# Notebook: Reshaping a Nanobody Interface on a Prolyl Oligopeptidase-Type Domain

The target was a peptidase S9 prolyl oligopeptidase catalytic domain-containing protein from Faecalibacterium sp. An77. The binder was a nanobody, a single antibody domain that reaches its target through three loops, CDR1 to CDR3. Residues are numbered sequentially along each chain shown. All structures and all verdicts on binding here came from computer prediction; nothing was measured at the bench.

Target sequence: MRLRARRKVAKEIFIRDIFLSWYAKGINFRIDNIEKLIEWLKRETEGYDEIVTIGNSAGGYMAVICGCALHAKRIFSICGQFSLSHHNGHTATNPLLVKYGKEKFYENYRMIQKNTQIPVYYIYSHGVDHDCEQASYVEPLDNVRTIAVDSARHGKTLNPFDFPVLFSMEQEQLEGLFNAFAGRVVTADAVSIRIKGKIWLKKNKIMSKVVKIKTKFLYR

Starting binder sequence: QVQLQESGGGLVQPGGSLRLSCSASGSIFWIRRMGWYRQALGKQRELVANIYHKGIANYIDSVKGRFTISRDNAKNMVYLQMNSLKPEDTAVYFCNARAILDPDSPDSYDYWGQGTQVTVSS

The predicted pose of the binder on its target:
């Protein structure tokens, strides 16, 4: 799970689930549960204007919990879980989830429902049944935007070089991108083309400003 | 409690068409998924198609291109348009819904209709 805190000086916090516990055992021996992790993140993000949480799979699960608890500007989840209830079959048979018990897990789709001011951007593999089941917990929610990618592999959705651009987009760009692909299954290449189109336009605006400056110097 | 009511079954000749409908009623917070299953005589119930809230649908290979599932979320309805029907499509067709009844409960339940018979005469 990645968290970004922003004002004039950007801060990036990288949090790994080293115990493979969906963060139920926290991130280290000192921060050994989810509640301690949230408390520590509150201190580390104090004084910042905007927080963005980002995660893949278990990191996506935690990005929602932390994003809601920290009042994030927006949340990104790639194939993340919204329910770890053992009633959903997949989680009932996962030995690591059984080992750590149900009581340490969050039904984080409820947190999204109670925090309708926070947009959630969810990208998932349509060819993976349990990813489709996870998406179904949040698709009816007004603050959730989804892209269903034609992929048969958990956690492999978009082209890897597209993610840094995606996570840096402004709110209006994100809404336009997700609305363009709503309600259908799309290829990673189709999403890449639309993302690269936005980079190309931004780069051309920067190059135009540079050309202006060079022209002025030449007339001197 | 959720009740599912199927309609639209019947007898049809090979190559014909039928449209199945299913309505969901009762105390429902939301329906995550609706779908159709079928059970031929002496066989296990099998998935035919399902559809999620945003309209993303899945089909088994044997019906792909012939059957179309659709959903009306405002009416809690699901439909199965069955074209180019074959004798092997003969079965009892069951509506299925996976739903959350209470936003404060972690549980999601599967609900089933009573079934509607589809018979494709050879």
């Amino acid at each position: 799970m990645r968290l970004r805190a922003r004002r004039k000086v950007a801060k990036e916090i990288f949090i790994r689930d080293i115990f493979l516990s969906w963060y139920a055992k926290g991130i280290n021996f000192r921060i050994d549960n989810i509640e301690k992790l949230i408390e520590w993140l509150k201190r580390e993000t104090e004084g910042y204007d905007e927080i963005v949480t980002i995660g893949n799979s278990a990191g996506g699960y935690m990005a929602v919990i932390c994003g809601c608890a920290l009042h994030a500007k927006r949340i990104f989840s790639i194939c993340g879980q919204f329910s770890l209830s053992h009633h959903n079959g997949h989680t009932a048979t996962n030995p690591l989830l059984v080992k750590y018990g149900k009581e340490k897990f969050y039904e984080n789709y409820r947190m999204i429902q109670k925090n309708t001011q926070i947009p959630v951007y969810y990208i998932y593999s349509h060819g993976v049944d349990h990813d489709c089941e996870q998406a179904s917990y949040v698709e009816p929610l007004d603050n959730v935007r989804t892209i269903a990618v034609d992929s048969a592999r958990h956690g492999k959705t978009l082209n890897p070089f597209d993610f840094p651009v995606l996570f840096s987009m402004e709110q209006e760009q994100l809404e336009g991108l997700f609305n363009a692909f709503a309600g259908r299954v799309v290829t990673a290449d189709a999403v890449s083309i639309r993302i690269k189109g936005k980079i190309w336009l931004k780069k051309n605006k920067i190059m135009s400003k540079v050309v202006k400056i060079k022209t002025k110097f030449l007339y001197r | 409690q959720v009740q599912l009511q199927e309609s639209g079954g019947g007898l049809v000749q090979p190559g014909g068409s039928l449209r199945l409908s299913c309505s969901a009623s009762g105390s429902i917070f939301w329906i995550r998924r609706m779908g159709w299953y079928r059970q031929a005589l002496g066989k296990q119930r099998e998935l035919v198609a399902n559809i999620y809230h945003k309209g993303i649908a899945n089909y088994i290979d044997s019906v792909k291109g012939r059957f179309t599932i659709s959903r009306d979320n405002a009416k809690n309805m699901v439909y199965l348009q069955m074209n180019s029907l074959k004798p092997e499509d003969t079965a009892v067709y069951f509506c299925n819904a996976r739903a959350i009844l209470d936003p404060d409960s972690p549980d999601s339940y599967d609900y089933w209709g009573q079934g509607t018979q589809v018979t494709v005469s050879s």

## The site

The starting nanobody was modelled against a helical stretch of the target containing C132, E133, S136 and Y137, and the loop after it, E139 to L141. E133 was the charged center: binder residues R32, R33 and R98 all formed salt bridges with it, and Y52 added an H-bond. Around it, W30 covered Y109, Y137, P140 and L141, while H53 lay against P140 and K54 against E139. I56 and N58 reached H126, and CDR3 ran past E107, Y109 and R110.

## Step 1: Y52P and H53Y

Two neighboring CDR2 residues changed together. Y52 had packed against the target's C132 and S136 and H-bonded to E133; H53 had packed on P140. Should Y52P and H53Y be adopted, the model predicted, the target would be held more weakly. The best design so far remained the starting one. Neither new side chain was placed reliably, so no contacts could be compared. Proline cannot supply tyrosine's H-bond to E133, which may have contributed, but the pair leaves the blame unassigned.

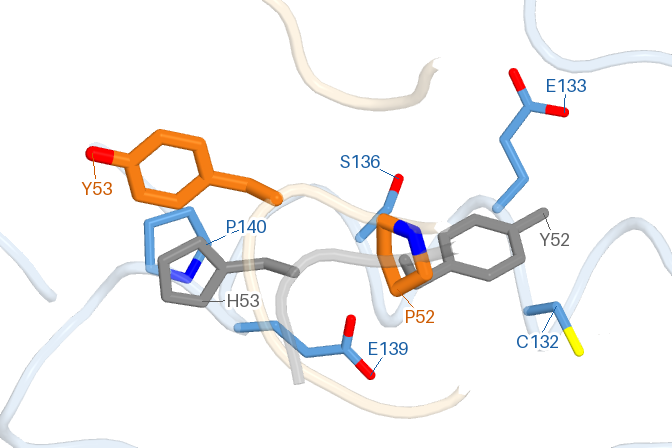
Close-up of Y52P and H53Y near target residues C132, E133, S136, E139 and P140, with the old side chains gray, the new ones orange and the target's residues blue. The close-ups each come from a single predicted structure, whose polar contacts are dashed; the description keeps to bonds found in a majority of the models.

## Step 2: H53N

Here H53 changed alone, again from the starting design, where its ring packed on the target's P140. Entry H53N — predicted effect: unfavorable for binding. The substitution was not carried forward. The model gave no dependable position for N53. A plausible reason is that asparagine, smaller and not aromatic, offers P140 less surface.

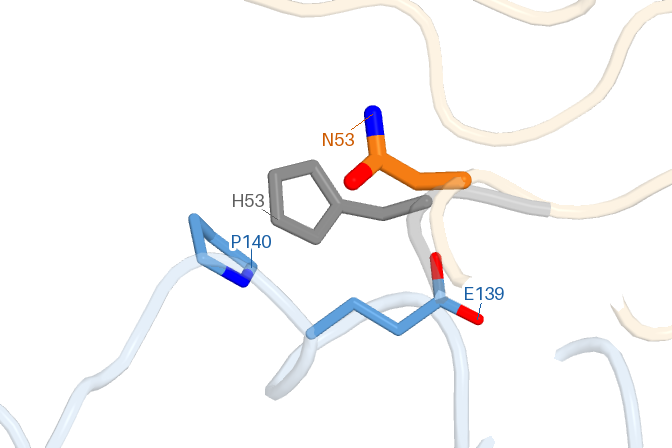
Close-up of H53N beside target residues E139 and P140.

## Step 3: R33P

R33, in CDR1, had formed a salt bridge with the target's E133. Under R33P, binding to the target was predicted to be worse, and R33 stayed. The placement of P33 was too uncertain to read contacts from. Still, proline has no charge to offer the glutamate, and that loss is the likeliest explanation.

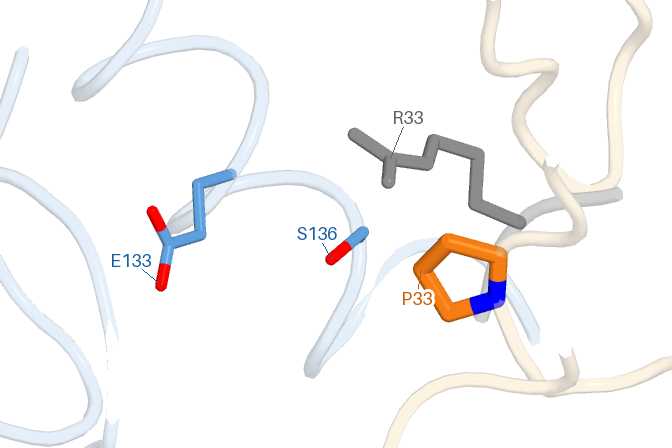
Close-up of R33P near target residues E133 and S136.

## Step 4: R32L and S105A

R32, in CDR1, had held the target's E133 through a salt bridge and an H-bond to its backbone, H-bonded to S136, and packed on S136 and Y137. S105, in CDR3, had used its own backbone to H-bond to Y109. Should R32L and S105A be adopted together, the target was expected to be held more weakly. The best design so far did not change. Neither new residue had a trustworthy placement. Leucine gives up arginine's charge, but the result belongs to the pair and cannot be pinned on either substitution.

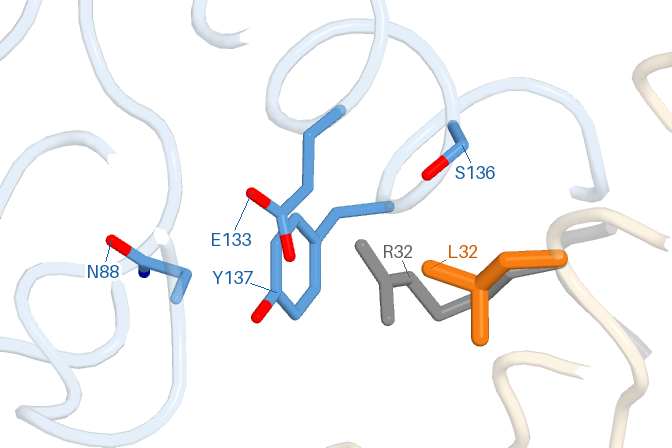
Close-up of R32L near target residues N88, E133, S136 and Y137.

## Step 5: W30M and Y52L

W30, in CDR1, had spread over the target's Y109, Y137, P140 and L141. Y52, in CDR2, had packed on C132 and S136 and H-bonded to E133. Entry W30M with Y52L — predicted effect: favorable for binding. Both substitutions were carried forward into the best design so far.

M30 kept only P140, while L52 packed on S136 and E139. Nearby, R33 gained a salt bridge with D129, and the backbones of H53 and K54 each gained an H-bond to E139; I56 lost its packing on H126. Smaller, flexible side chains may have let CDR1 and CDR2 settle closer, though the two substitutions were not separated.

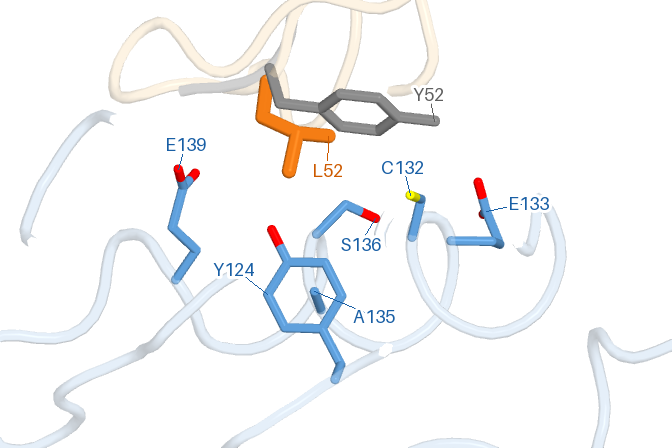
Close-up of Y52L near target residues Y124, C132, E133, A135, S136 and E139.

## Step 6: K54T

K54, in CDR2, held the target's E139 in three ways: a backbone H-bond, a side-chain H-bond to the backbone of E139, and packing. Under K54T, binding to the target was predicted to be much worse, so K54 was kept. T54 could not be placed with confidence. Threonine is shorter and uncharged, which probably costs it both the reach and the attraction that lysine has for an acidic neighbor.

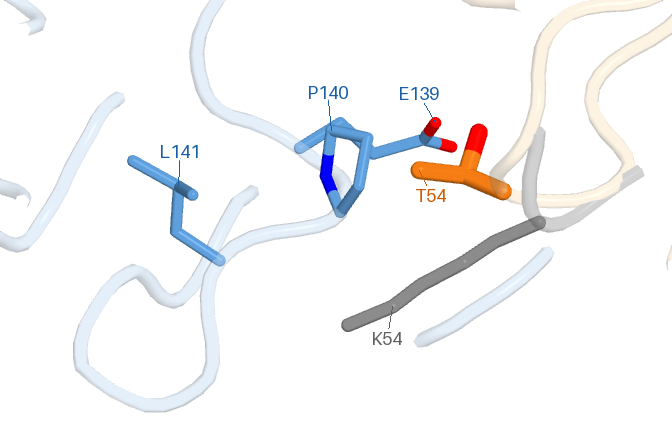
Close-up of K54T, with the variant laid onto the earlier design's pose, near target residues E139, P140 and L141.

## Step 7: R32L

This substitution was now tried without S105A, and on a design already carrying M30 and L52. R32 still formed a salt bridge with the target's E133, H-bonded to S136, and packed on S136 and Y137. Should R32L be adopted, the target was predicted to be held far more tightly. L32 became part of the best design so far.

L32 kept the packing on S136 and Y137 but gave up the polar contacts. M30 moved from P140 to Y109, S108 gained an H-bond to Y137, and D104 lost its backbone H-bond to R110. E133 still had R33 and R98 as partners, so a third arginine may have been dispensable. Whether step 4 differed because of S105A or because of the older background remains open.

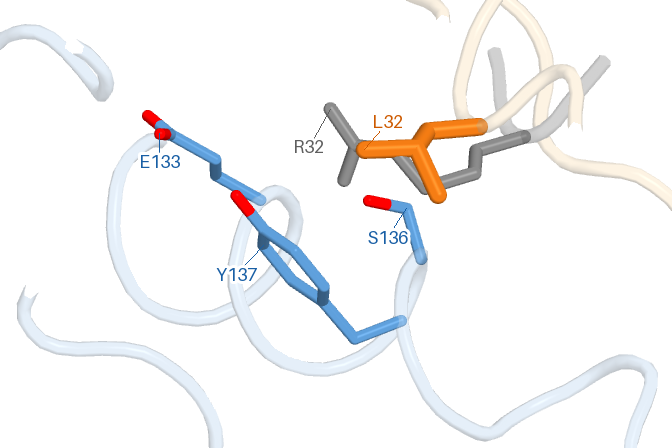
Close-up of R32L near target residues E133, S136 and Y137.

## Step 8: S108P

S108, in CDR3, had H-bonded to the target's N88 and Y137. Entry S108P — predicted effect: favorable for binding. P108 was carried forward.

P108 exchanged those H-bonds for packing on H87. R98 gained an H-bond to the backbone of H87 and packing on E133, while I100 lost Y109 and S105 lost its backbone H-bond to R110. Proline's rigidity may have steadied CDR3 in a shape that suits R98.

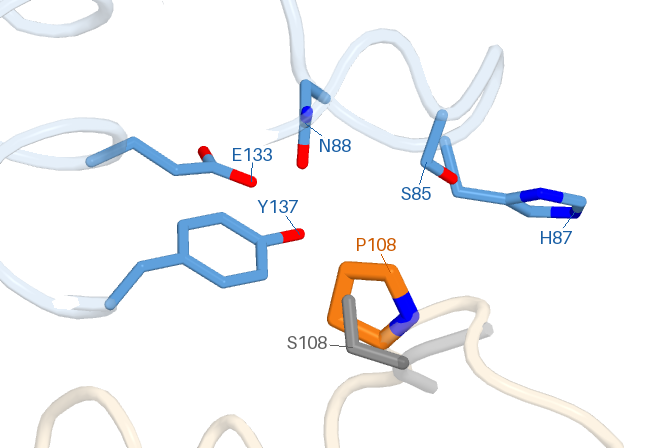
Close-up of S108P near target residues S85, H87, N88, E133 and Y137.

## Step 9: P108K

The same position changed again, this time from a proline packed on the target's H87. Under P108K, binding to the target was predicted to be much worse, and P108 stayed. K108 did form a salt bridge with E107 and packed on Y137. Meanwhile, M30 swapped Y109 for P140, and R33 lost its salt bridge with D129 and its packing on E133. The new charge pair apparently did not repay those losses.

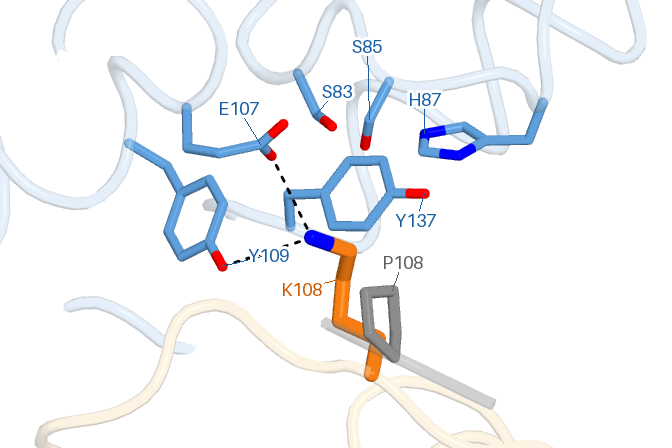
Close-up of P108K, with the old binder laid onto the new pose, near target residues S83, S85, H87, E107, Y109 and Y137.

## Step 10: K54R

K54 still held the target's E139 by its backbone, its side chain and packing. Should K54R be adopted, the target was predicted to be held about equally tightly. With nothing gained, K54 stayed in the best design so far. R54 kept every contact with E139 and added H-bonds to the backbones of L141 and V144; I56 also regained packing on H126. Both residues are long and positively charged, which fits the similar result, but the contacts do not show why the extra H-bonds brought no advantage.

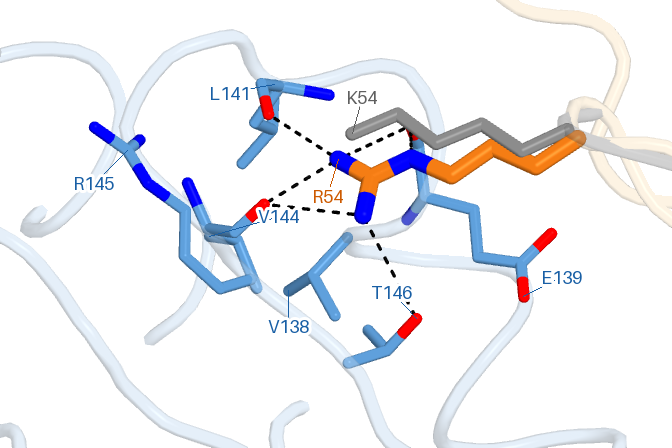
Close-up of K54R near target residues V138, E139, L141, V144, R145 and T146.

## Step 11: P108Y

P108, packed on the target's H87, was next replaced by an aromatic residue. Entry P108Y — predicted effect: strongly unfavorable for binding. P108 was retained. Y108 packed on N88 and H-bonded to E133, but R33 lost its salt bridges with both D129 and E133. Tyrosine's bulk may have disturbed the arrangement that let R33 reach those acids.

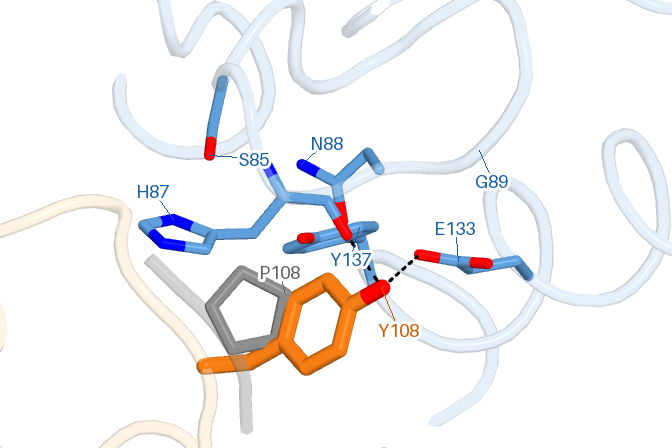
Close-up of P108Y near target residues S85, H87, N88, G89, E133 and Y137.

## Step 12: I56V and R98F

I56, in CDR2, had packed on the target's A148, G183, R184 and V185. R98, in CDR3, had formed a salt bridge with E133, packed on it, and H-bonded to the backbone of H87. Under I56V with R98F, binding to the target was predicted to be much worse, and neither substitution was kept.

V56 retained only A148 and G183, and F98 packed on Y137. The whole pose shifted, and R33 lost its salt bridge with D129 while gaining an H-bond to S136. Phenylalanine cannot pair with E133's charge, a likely part of the problem, but the smaller valine changed alongside it.

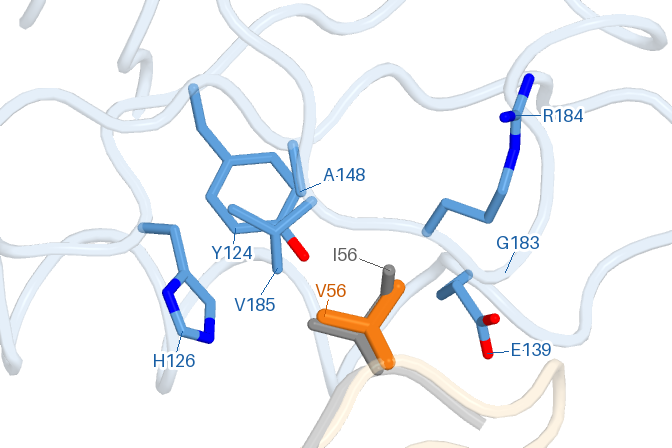
Close-up of I56V near target residues Y124, H126, E139, A148, G183, R184 and V185.

## Step 13: H53I

H53 now packed on the target's P140 and made a backbone H-bond to E139. Should H53I be adopted, the target was predicted to be held far more weakly. H53 remained. I53 had no reliable placement. Isoleucine lacks both the ring and the polarity of histidine, and either could matter here.

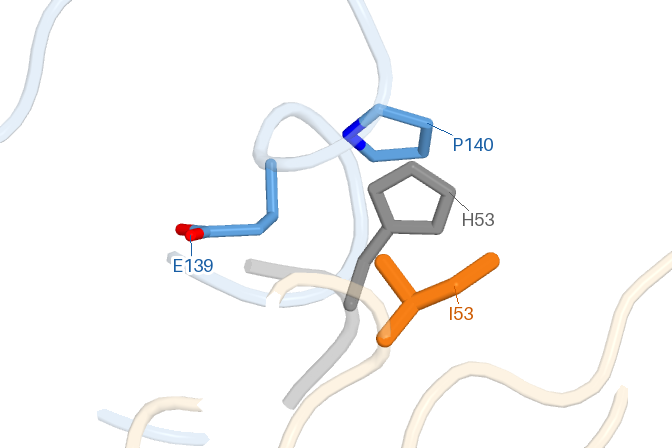
Close-up of H53I beside target residues E139 and P140.

## Step 14: R33Y

R33 now bridged two target acids, D129 and E133, and packed on the latter. Entry R33Y — predicted effect: strongly unfavorable for binding. R33 was kept. Y33 made only slight contact with E133 and S136. Tyrosine is large and polar but carries no positive charge, so it probably could not replace the paired salt bridges.

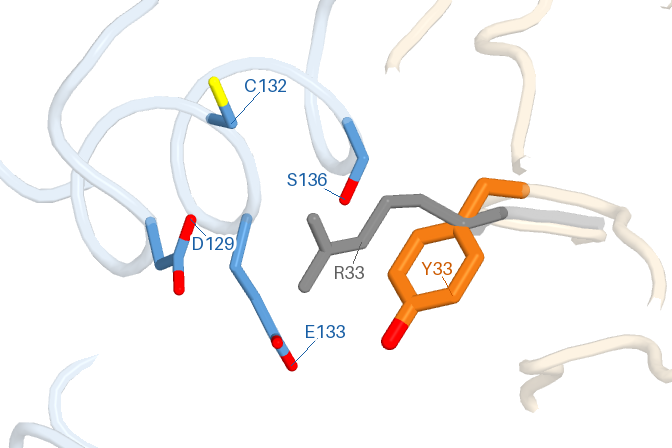
Close-up of R33Y near target residues D129, C132, E133 and S136.

## Step 15: R33S

A small polar residue then took the same place, where R33 had paired with the target's D129 and E133. Under R33S, binding to the target was predicted to be much worse, and R33 stayed once more. S33 held no lasting contact. R98 also lost its H-bond to the backbone of H87 and its packing on E133, and D107 lost its H-bond to S85; new packing of M30 on P140 and P108 on H86 did not compensate. Serine is short and uncharged, leaving the two acids without this partner.

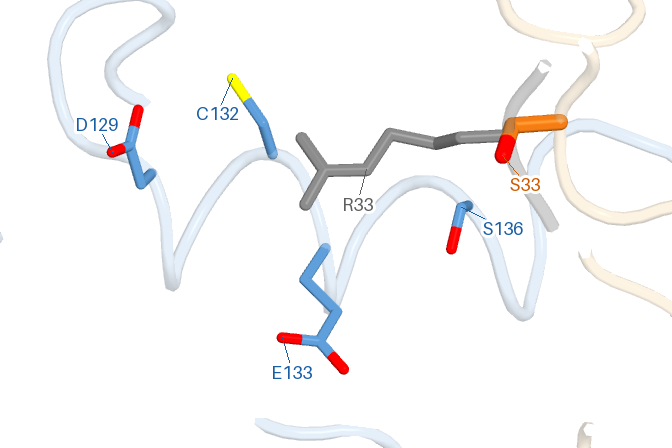
Close-up of R33S near target residues D129, C132, E133 and S136.

## Step 16: F29V and P106L

F29, in CDR1, had only grazed the target's Y109 and R110, while P106, in CDR3, had packed on E107. Should F29V and P106L be adopted, the target was predicted to be held far more weakly. Both original residues stayed.

V29 lost its light contact, and L106 made a backbone H-bond to Y109. The pose shifted: M30 left Y109 for P140 and L141, L32 lost S136, and R33 lost its salt bridge with D129, although D107 gained one with R110. The loss at D129 may explain much of the drop, but the contacts do not say which substitution caused the shift.

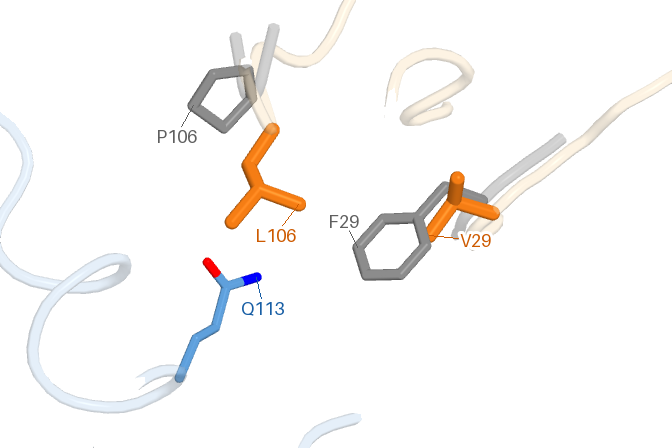
Close-up of P106L and F29V, with the old binder laid onto the new pose, near target residue Q113.

## The best design overall

The best design overall was the one reached at step 8, carrying W30M, R32L, Y52L and S108P. It was predicted to bind far better than the starting nanobody.

Final binder sequence: QVQLQESGGGLVQPGGSLRLSCSASGSIFMILRMGWYRQALGKQRELVANILHKGIANYIDSVKGRFTISRDNAKNMVYLQMNSLKPEDTAVYFCNARAILDPDSPDPYDYWGQGTQVTVSS

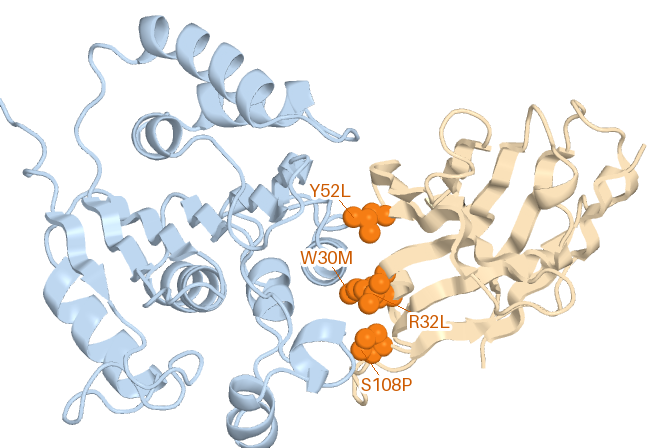
The whole final complex, with the target pale blue, the binder pale orange, and the side chains that differ from the start shown as orange spheres.

## What this target wants from a binder

The predictions favored a positive charge at position 33 above all. R33 faced the target's D129 and E133, and proline, tyrosine and serine all fared worse there. R98 also paired with E133; losing it looked harmful, but it was tested only alongside I56V.

Position 32 favored a greasy side chain against S136 and Y137 once M30 and L52 were in place. Leucines at 32 and 52 and methionine at 30 served the final design, though the separate contributions of W30M and Y52L are unknown.

Position 54 favored a long, positive side chain beside E139: lysine and arginine were nearly equal, and threonine was much worse. Position 53 favored histidine next to P140, with asparagine and isoleucine both worse alone. Position 108 favored compact proline against H87; lysine and tyrosine found new partners but weakened the hold of R33.

The predictions thus advise against trading away the arginine that meets D129 and E133, shortening position 54, or putting bulk at position 108. They also urge caution with I56, F29 and P106, whose changes were tried only in pairs. A new contact was no guarantee of a better design when it disturbed the charged center.